# Refining a minibinder against a DNA repair methyltransferase

The target is methylated-DNA--protein-cysteine methyltransferase, and the binder is a 66-residue miniprotein. All structures here are computed, and every effect on binding comes from a calculation rather than an experiment.

Target sequence: MSPGAFKRRGEGVEIAYGLHPSPFGPCFVGQTERGICALGFADGGEGNGEAVRAEFERRWPAARFHEDRAATAHVAARIFGERPADSTPLRLAVAGTNFQLKVWEALLRIPPGRITSYHALGQALGLPRSARAVGGAVAANPVSYLIPCHRVIRHTGRISHYEWGRSRKRVMLGWEAAHFGPAASDGA

Starting binder: MSEPLKLARELLKEVSKDDPDLEVIREILKEMAKYARKLKIRVKIVRDGNELTIYIRYRPADEEYQ

Predicted starting complex, target first:
């Protein structure tokens, strides 16, 4: 698949997907030959994976989605495992506007177990009065959790927004605090 | 499912209640801490136009094994 296919609304893109258990509820994982391109969460009800799939189908309406639970099960195990059996890096492949890419790159610099504010993120990007636009780009992140949009909160300390639910965001932050701690986060 | 994963699911269940019990949350976090690992994360980003390829590696902070 060509690098430009995502900007054509997913034309020519093949996405293998599956819904898998995770510490944060059922997790939709989608990947292309280039890597993980989609990650989101469903509520725990039966058949609820259709809503999260529809969200990604709306993002790439020309892409072909096909279920491949076996392939995505291996990917989900690498994402949520305590310690991967091998040390092969996870590979993500995402596309967006120049602004979105800058915001997502800045998110990736936030270590697990640490948090920041939308204001601080905007300042780091040289955009001190753009917290709303930064929030929009954070919300547009197609690979939740791995691109750590959950690590950004309001500067008041309140957890105000997360596409997959505020409770899920709280659990993710608690999980990372328990597993990564200050010493681990200093190594990012 | 591993014990830390079971604890995370219990935490999600409790924090999702209308009136979460803070003592239950504290106890779950205490139990999760028994399984805490000091991890480093390494991120490599390759940008090509309007696309990113991102490589994420998790490594124990005090171990050298891959």
């Amino acid at each position: 698949m060509s690098p430009g296919a995502f900007k054509r609304r997913g034309e020519g893109v093949e996405i293998a997907y599956g819904l898998h258990p995770s510490p944060f509820g059922p997790c939709f994982v989608g990947q292309t030959e280039r890597g993980i391109c989609a990650l989101g969460f469903a509520d725990g009800g039966e058949g609820n994976g259709e809503a999260v799939r529809a969200e990604f189908e709306r993002r790439w309406p020309a892409a072909r989605f096909h279920e491949d639970r076996a392939a995505t099960a291996h990917v989900a195990a690498r994402i949520f495992g305590e310690r991967p059996a091998d040390s092969t890096p996870l590979r993500l492949a995402v596309a967006g506007t120049n602004f979105q890419l800058k915001v997502w790159e800045a998110l990736l610099r936030i270590p697990p177990g640490r948090i920041t504010s939308y204001h601080a993120l905007g300042q780091a990007l040289g955009l001190p009065r753009s917290a709303r636009a930064v929030g929009g780009a954070v919300a547009a992140n197609p690979v939740s959790y791995l691109i750590p949009c959950h690590r950004v909160i309001r500067h008041t300390g309140r957890i105000s927004h997360y596409e997959w639910g505020r409770s899920r965001k709280r659990v993710m932050l608690g999980w990372e605090a328990a597993h990564f701690g200050p010493a681990a986060s200093d190594g990012a | 499912m591993s014990e830390p994963l079971k604890l995370a699911r219990e935490l999600l269940k409790e924090v999702s209640k209308d009136d979460p019990d803070l003592e239950v949350i504290r106890e779950i976090l205490k139990e999760m801490a028994k399984y805490a690992r000091k991890l480093k994360i390494r991120v490599k980003i390759v940008r090509d136009g309007n696309e990113l390829t991102i490589y994420i590696r998790y490594r124990p902070a005090d171990e050298e094994y891959q």

The starting design sits on the target with two helices and two strands. Its second strand pairs with a target strand, binder L52, I54 and I56 making backbone hydrogen bonds to target V94, L92 and L90. Its first strand lies against the target helix bearing L101, E105 and L108. The binder's helices cover target P23, F24 and the helical stretch from S167 to A178, and the loop that follows them passes near target R83.

Edits always refer to the binder. Each design is built from and compared with the current lead, which at first is the starting design.

## Design 1: L5F and R59K

Binder L5, in the first helix, rests on target P23 and W175, while R59, in the second strand, has no steady partner. Editing them to L5F and R59K is predicted to leave the complex about as stable as before, so the lead stays.

F5 spreads over target P21, S22, P23 and F80 but leaves W175, and K59 remains unengaged. The ring may simply trade one contact surface for another.

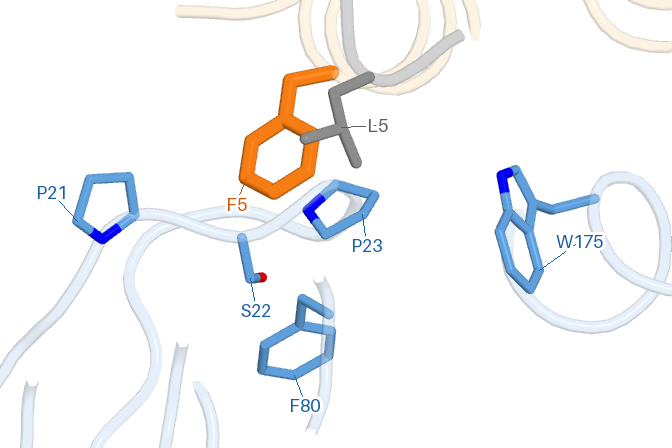
L5F near target P21, S22, P23, F80 and W175, with the old side chain gray, the new one orange and target residues blue. Each close-up shows one of several predicted models, with close polar atoms joined by dashes; the text goes by what most predictions agree on, which may be fewer bonds.

## Design 2: L12Y, R47H, N50Y and E63Q

Binder L12, in the first helix, touches target F24 and V171, and R47, in the first strand, hydrogen-bonds to target N98 and leans on L101. In the binder's loops, N50 makes a backbone bond to target G96, and E63 forms a salt bridge with target R83. Together, L12Y, R47H, N50Y and E63Q are computed to be unfavorable and are dropped.

Y12 exchanges target F24 for a hydrogen bond to R168, and Y50 adds contact with target G4. However, the shorter H47 loses its hydrogen bond and the neutral Q63 loses the salt bridge. These losses may outweigh the gains.

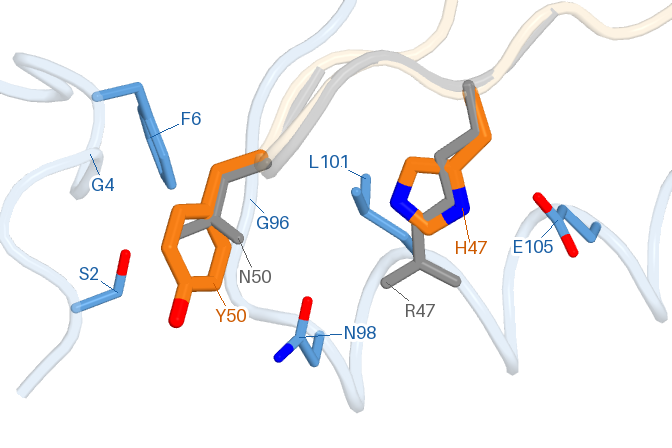
N50Y and R47H with target G4, G96, N98 and L101.

## Design 3: L29K, R37E, R47Y and I54T

Binder L29, in the second helix, covers target G174, and loop residue R37 sits near the like-charged target R83. R47 bonds to target N98, while I54 nestles among target L92, L108 and I147. The combination of L29K, R37E, R47Y and I54T is predicted to destabilize the complex severely.

No reliable binding arrangement emerges, and the design is discarded. A small, polar threonine in the hydrophobic site at position 54 is a plausible cause, but the edits cannot be judged separately.

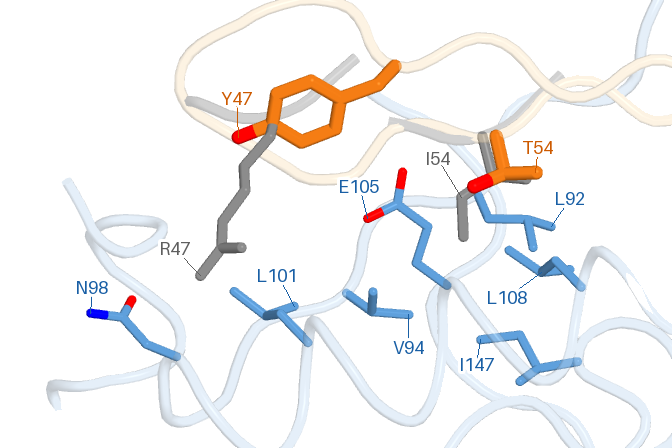
I54T and R47Y with target L92, N98, L101, L108 and I147.

## Design 4: L52E

Binder L52 pairs its backbone with target V94 and tucks its side chain against target V94, L101 and E105. The single edit L52E is computed to be highly unfavorable, and the lead is unchanged.

The binder no longer takes up a dependable position. Glutamate would put a charge against nonpolar side chains and beside the negative target E105, so both the cost of shedding water and repulsion probably count against it.

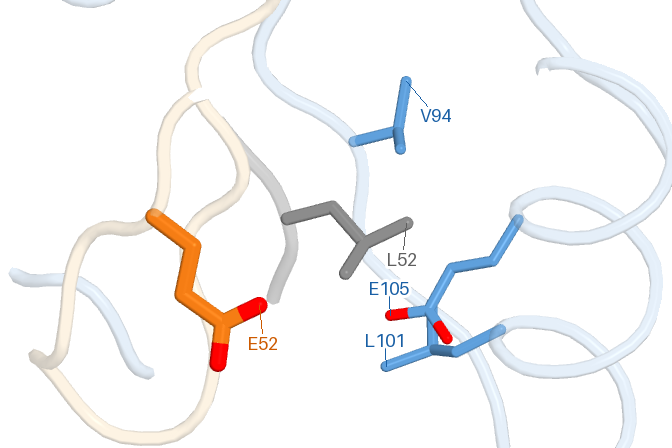
L52E laid onto the earlier design's pose, beside target V94, L101 and E105.

## Design 5: L12F and E51D

Binder L12 contacts target F24 and V171, and E51, at the start of the second strand, touches target P3 and A95. With L12F and E51D, predicted stability is essentially unchanged, and neither edit is kept.

F12 retains target V171 and swaps F24 for R168. D51 gives up its former contacts for a salt bridge with target R34. Exposed salt bridges often add little because water competes for both charges, which may apply here.

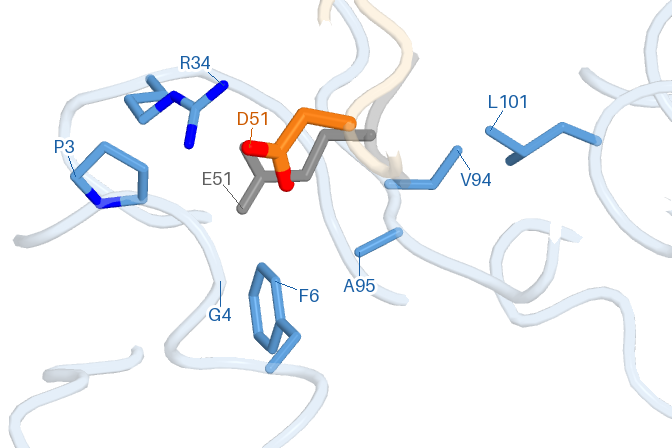
E51D with target P3, R34 and A95.

## Design 6: A33K

Binder A33, in the second helix, has no consistent contact with the target. A33K is computed to be roughly neutral, so the lead holds.

The lysine only grazes target A178. There appears to be room for a long side chain here, but little for it to grip.

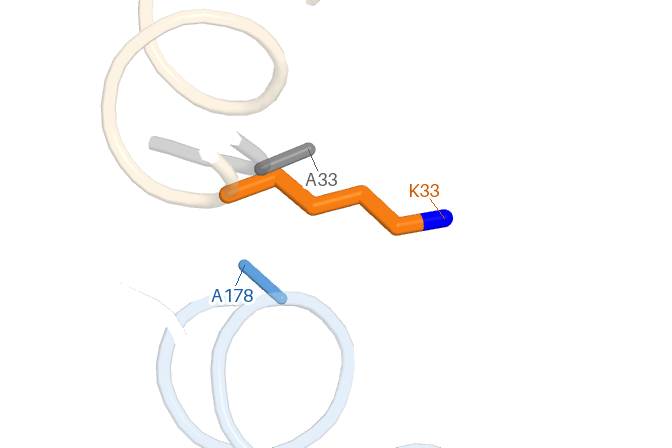
A33K beside target A178.

## Design 7: Y55E, I56R, R57Q and E63D

Along the binder's second strand, Y55 lies on target P89 and R91, I56 on L92 and L146, and R57 on P89. Binder E63 pairs with target R83. Introducing Y55E, I56R, R57Q and E63D is predicted to destabilize the complex greatly, and all are dropped.

The calculation finds no convincing placement for the binder. Arginine at position 56 would bring a charge between target leucines, a likely problem, although the other edits could contribute too.

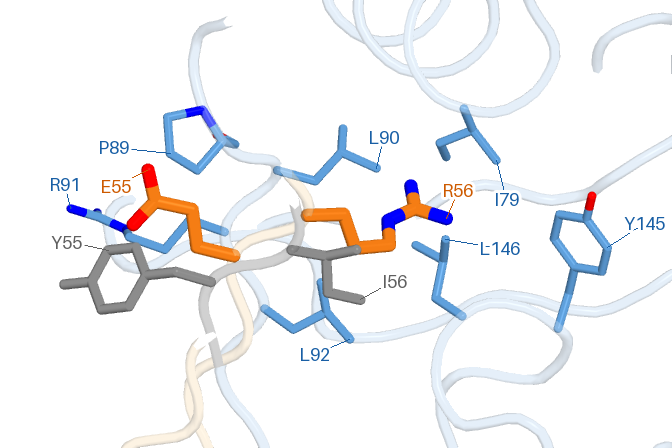
I56R and Y55E laid onto the earlier design's pose, near target P89, R91, L92 and L146.

## Design 8: A33K and R37E

Binder A33 makes no steady contact, and R37 holds a positive charge close to target R83. A33K combined with R37E is predicted to stabilize the complex, and this design becomes the current lead.

K33 rests on target A178, and E37 lightly touches target R83 and H179. Nearby, binder A36 gains contact with target H179, and binder K38 hydrogen-bonds to the backbone of target A178. Since A33K alone was neutral, the gain points to R37E, perhaps in concert with the lysine. Removing repulsion from target R83 probably lets the loop settle. R37E also appeared in design 3, a reminder that a group's outcome need not apply to each member.

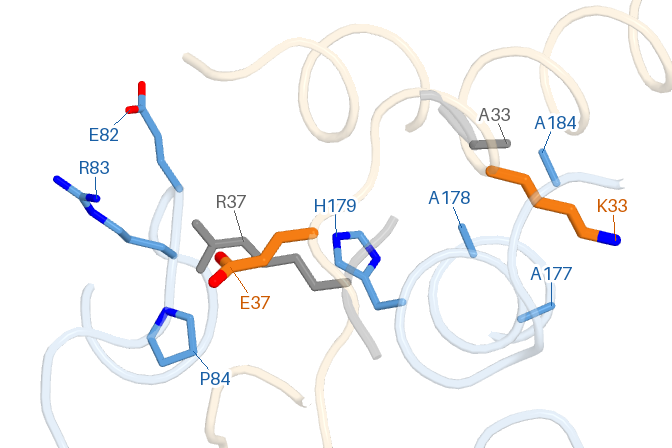
R37E and A33K with target R83, A178 and H179.

## Design 9: L29Y and K38E

Binder L29 lies over target G174, and K38 bonds to the backbone of target A178. The pair L29Y and K38E is computed to be strongly unfavorable and is not carried forward.

Y29 still covers target G174, but E38 has no steady partner. Binder A36 loses target A178, and binder L39 loses both its packing and its backbone bond with target H179. Lysine may suit the exposed carbonyls at this end of the target helix better than glutamate does, though the bulky tyrosine could also be displacing the binder.

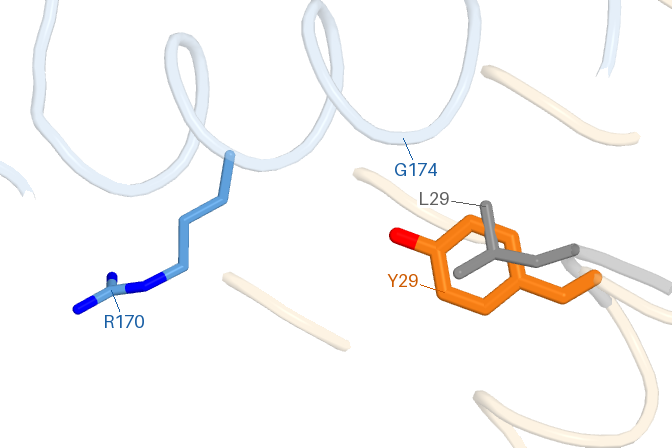
L29Y beside target R170 and G174.

## Design 10: R9M, A36E, E37K and R59N

Binder R9, in the first helix, touches target P23, A36 sits against target A178 and H179, E37 brushes target R83 and H179, and R59 is free. A large destabilization is predicted for R9M, A36E, E37K and R59N together, so the lead remains.

M9 keeps target P23 and N59 stays free. E36 retains only target H179, and although K37 makes a backbone bond to that histidine, binder K38 and L39 lose their hydrogen bonds to the target. Crowding at position 36 and the return of positive charge at 37 could each disturb the loop.

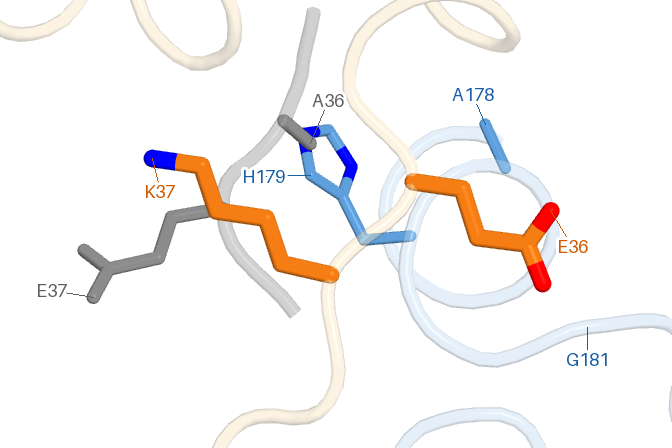
E37K and A36E near target A178, H179 and G181, with the old binder laid onto the new pose.

## Design 11: Y58L

Binder Y58, late in the second strand, lies against target F180. Y58L alone is predicted to destabilize the complex substantially and is rejected.

Leucine still reaches target F180, yet farther away binder L12 loses target F24 and binder V15 loses its backbone bond to target S167. The local contacts do not explain so large an effect. Perhaps the broad aromatic ring helps set the angle of the whole binder.

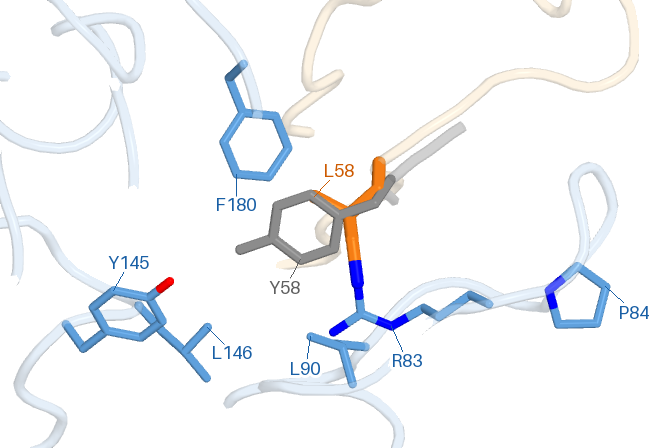
Y58L with target R83, P84, L146 and F180.

## Design 12: L29V, K34S, K40L and E51F

Binder L29 covers target G174, and K34, in the same helix, has no steady contact. K40, in the first strand, skims target F180, while E51 in this lead forms a salt bridge with target R34. L29V, K34S, K40L and E51F are computed to be very unfavorable as a set, and none is kept.

F51 spreads across target P3, F6, R34, V94 and A95, but V29, S34 and L40 hold no steady contacts. The lost salt bridge and the retreat from target G174 may both matter. A longer list of neighbors at one position does not ensure a better predicted interface.

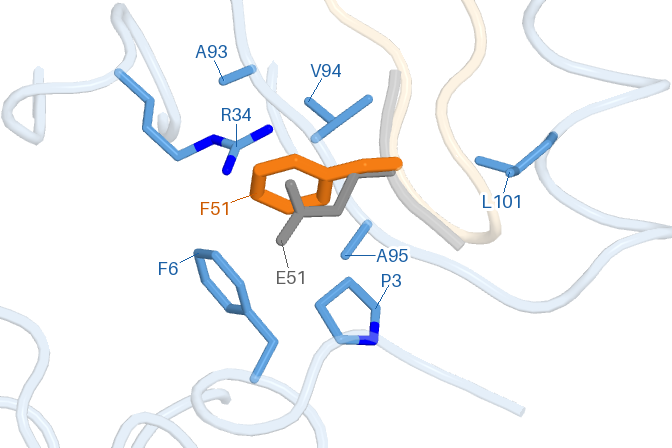
E51F among target P3, F6, R34, V94 and A95.

## Design 13: P4M

Binder P4, near the start of the first helix, touches target W175. P4M is computed to be favorable and joins the current lead.

M4 contacts both target W175 and H179, and binder E37 gains a backbone hydrogen bond to that histidine. Binder L12 loses target F24, and binder M32 loses target A178. The long, flexible methionine probably covers the target's aromatic rings well enough to outweigh these losses.

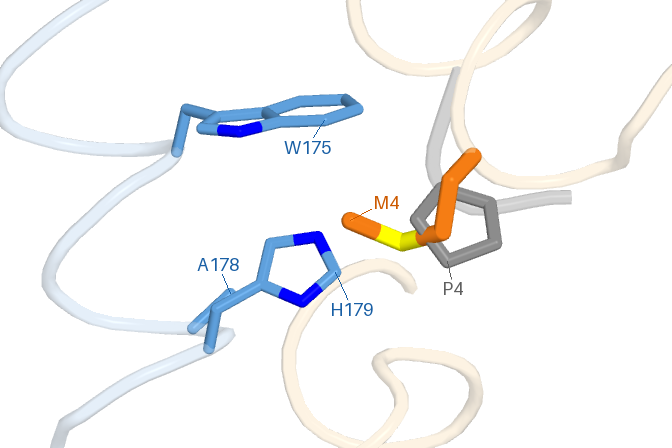
P4M with target W175, A178 and H179.

## Design 14: L5F, V15L, N50V and E51S

In the binder's first helix, L5 touches target P23, and V15 rests on target S167 and bonds to it through the backbone. Binder N50 makes a backbone bond to target G96, and E51 pairs with target R34. The set L5F, V15L, N50V and E51S is predicted to stabilize the complex and is carried forward.

F5 covers target P21, S22 and P23, and L15 reaches target R170. V50 adds target P3 and K7, while S51 exchanges the salt bridge for target P3 and A95. Both backbone bonds survive. Broader packing at the edges of the interface is a plausible explanation, but no edit can take sole credit, and L5F was part of a neutral pair earlier.

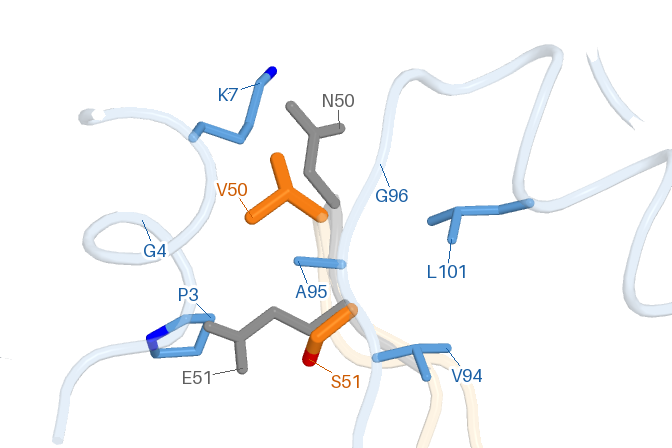
N50V and E51S with target P3, K7, A95 and G96.

## Design 15: R9Q, L22E, V43I and Y65F

Binder R9 lies on target P23 and G25, and V43, in the first strand, touches target L108. Neither L22, in the second helix, nor Y65, in the tail, has a steady partner. R9Q, L22E, V43I and Y65F are together computed to be favorable, giving a new lead.

Q9 brushes target S22 and P23, E22 just reaches target R170, I43 lightly touches target L108, and F65 remains free. These faint contacts do not account for the gain. Making the binder more negative near the target's arginines might help.

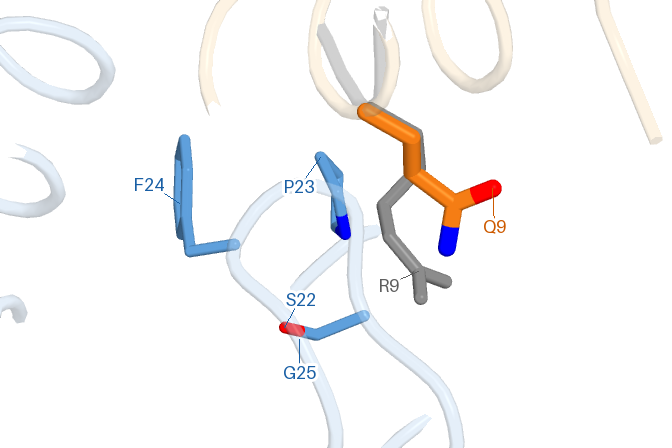
R9Q with target S22, P23, F24 and G25.

## The final binder

Design 15 is the best overall, carrying P4M, L5F, R9Q, V15L, L22E, A33K, R37E, V43I, N50V, E51S and Y65F. Its interface is modelled with confidence, and its predicted binding is far better than that of the starting design.

Final binder: MSEMFKLAQELLKELSKDDPDEEVIREILKEMKKYAEKLKIRIKIVRDGVSLTIYIRYRPADEEFQ

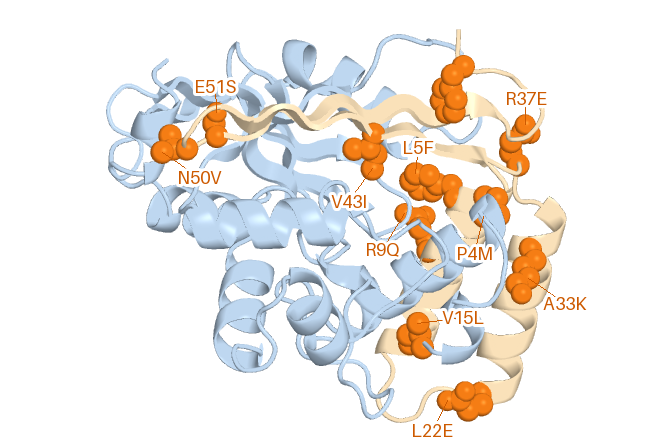
The final complex, with the target pale blue, the binder pale orange and side chains that differ from the start as orange spheres.

## What this target wants from a binder

The predictions favor a strand paired with the target's L90 to V94 segment, with hydrophobic side chains at binder positions 52, 54 and 56 and tyrosine at 58 against target F180. The evidence is direct for L52 and Y58, whereas I54 and I56 changed only alongside other residues.

They also favor a binder loop fitted to the end of the target helix at A178 and H179. The best design has a small A36, a K38 that bonds to the target backbone, and an E37 that now forms a salt bridge with target R83. On the binder's first helix, methionine at 4 is favored against target W175 and H179, with nonpolar residues at 5, 12 and 15 covering target P23, F24 and the S167 to V171 stretch.

The predictions argue against putting charge on the hydrophobic face of the paired strand, replacing the ring at 58 with leucine, and placing a positive side chain at 37. More tentatively, they favor leaving binder L29 and R47 alone, since every design that altered either fared worse.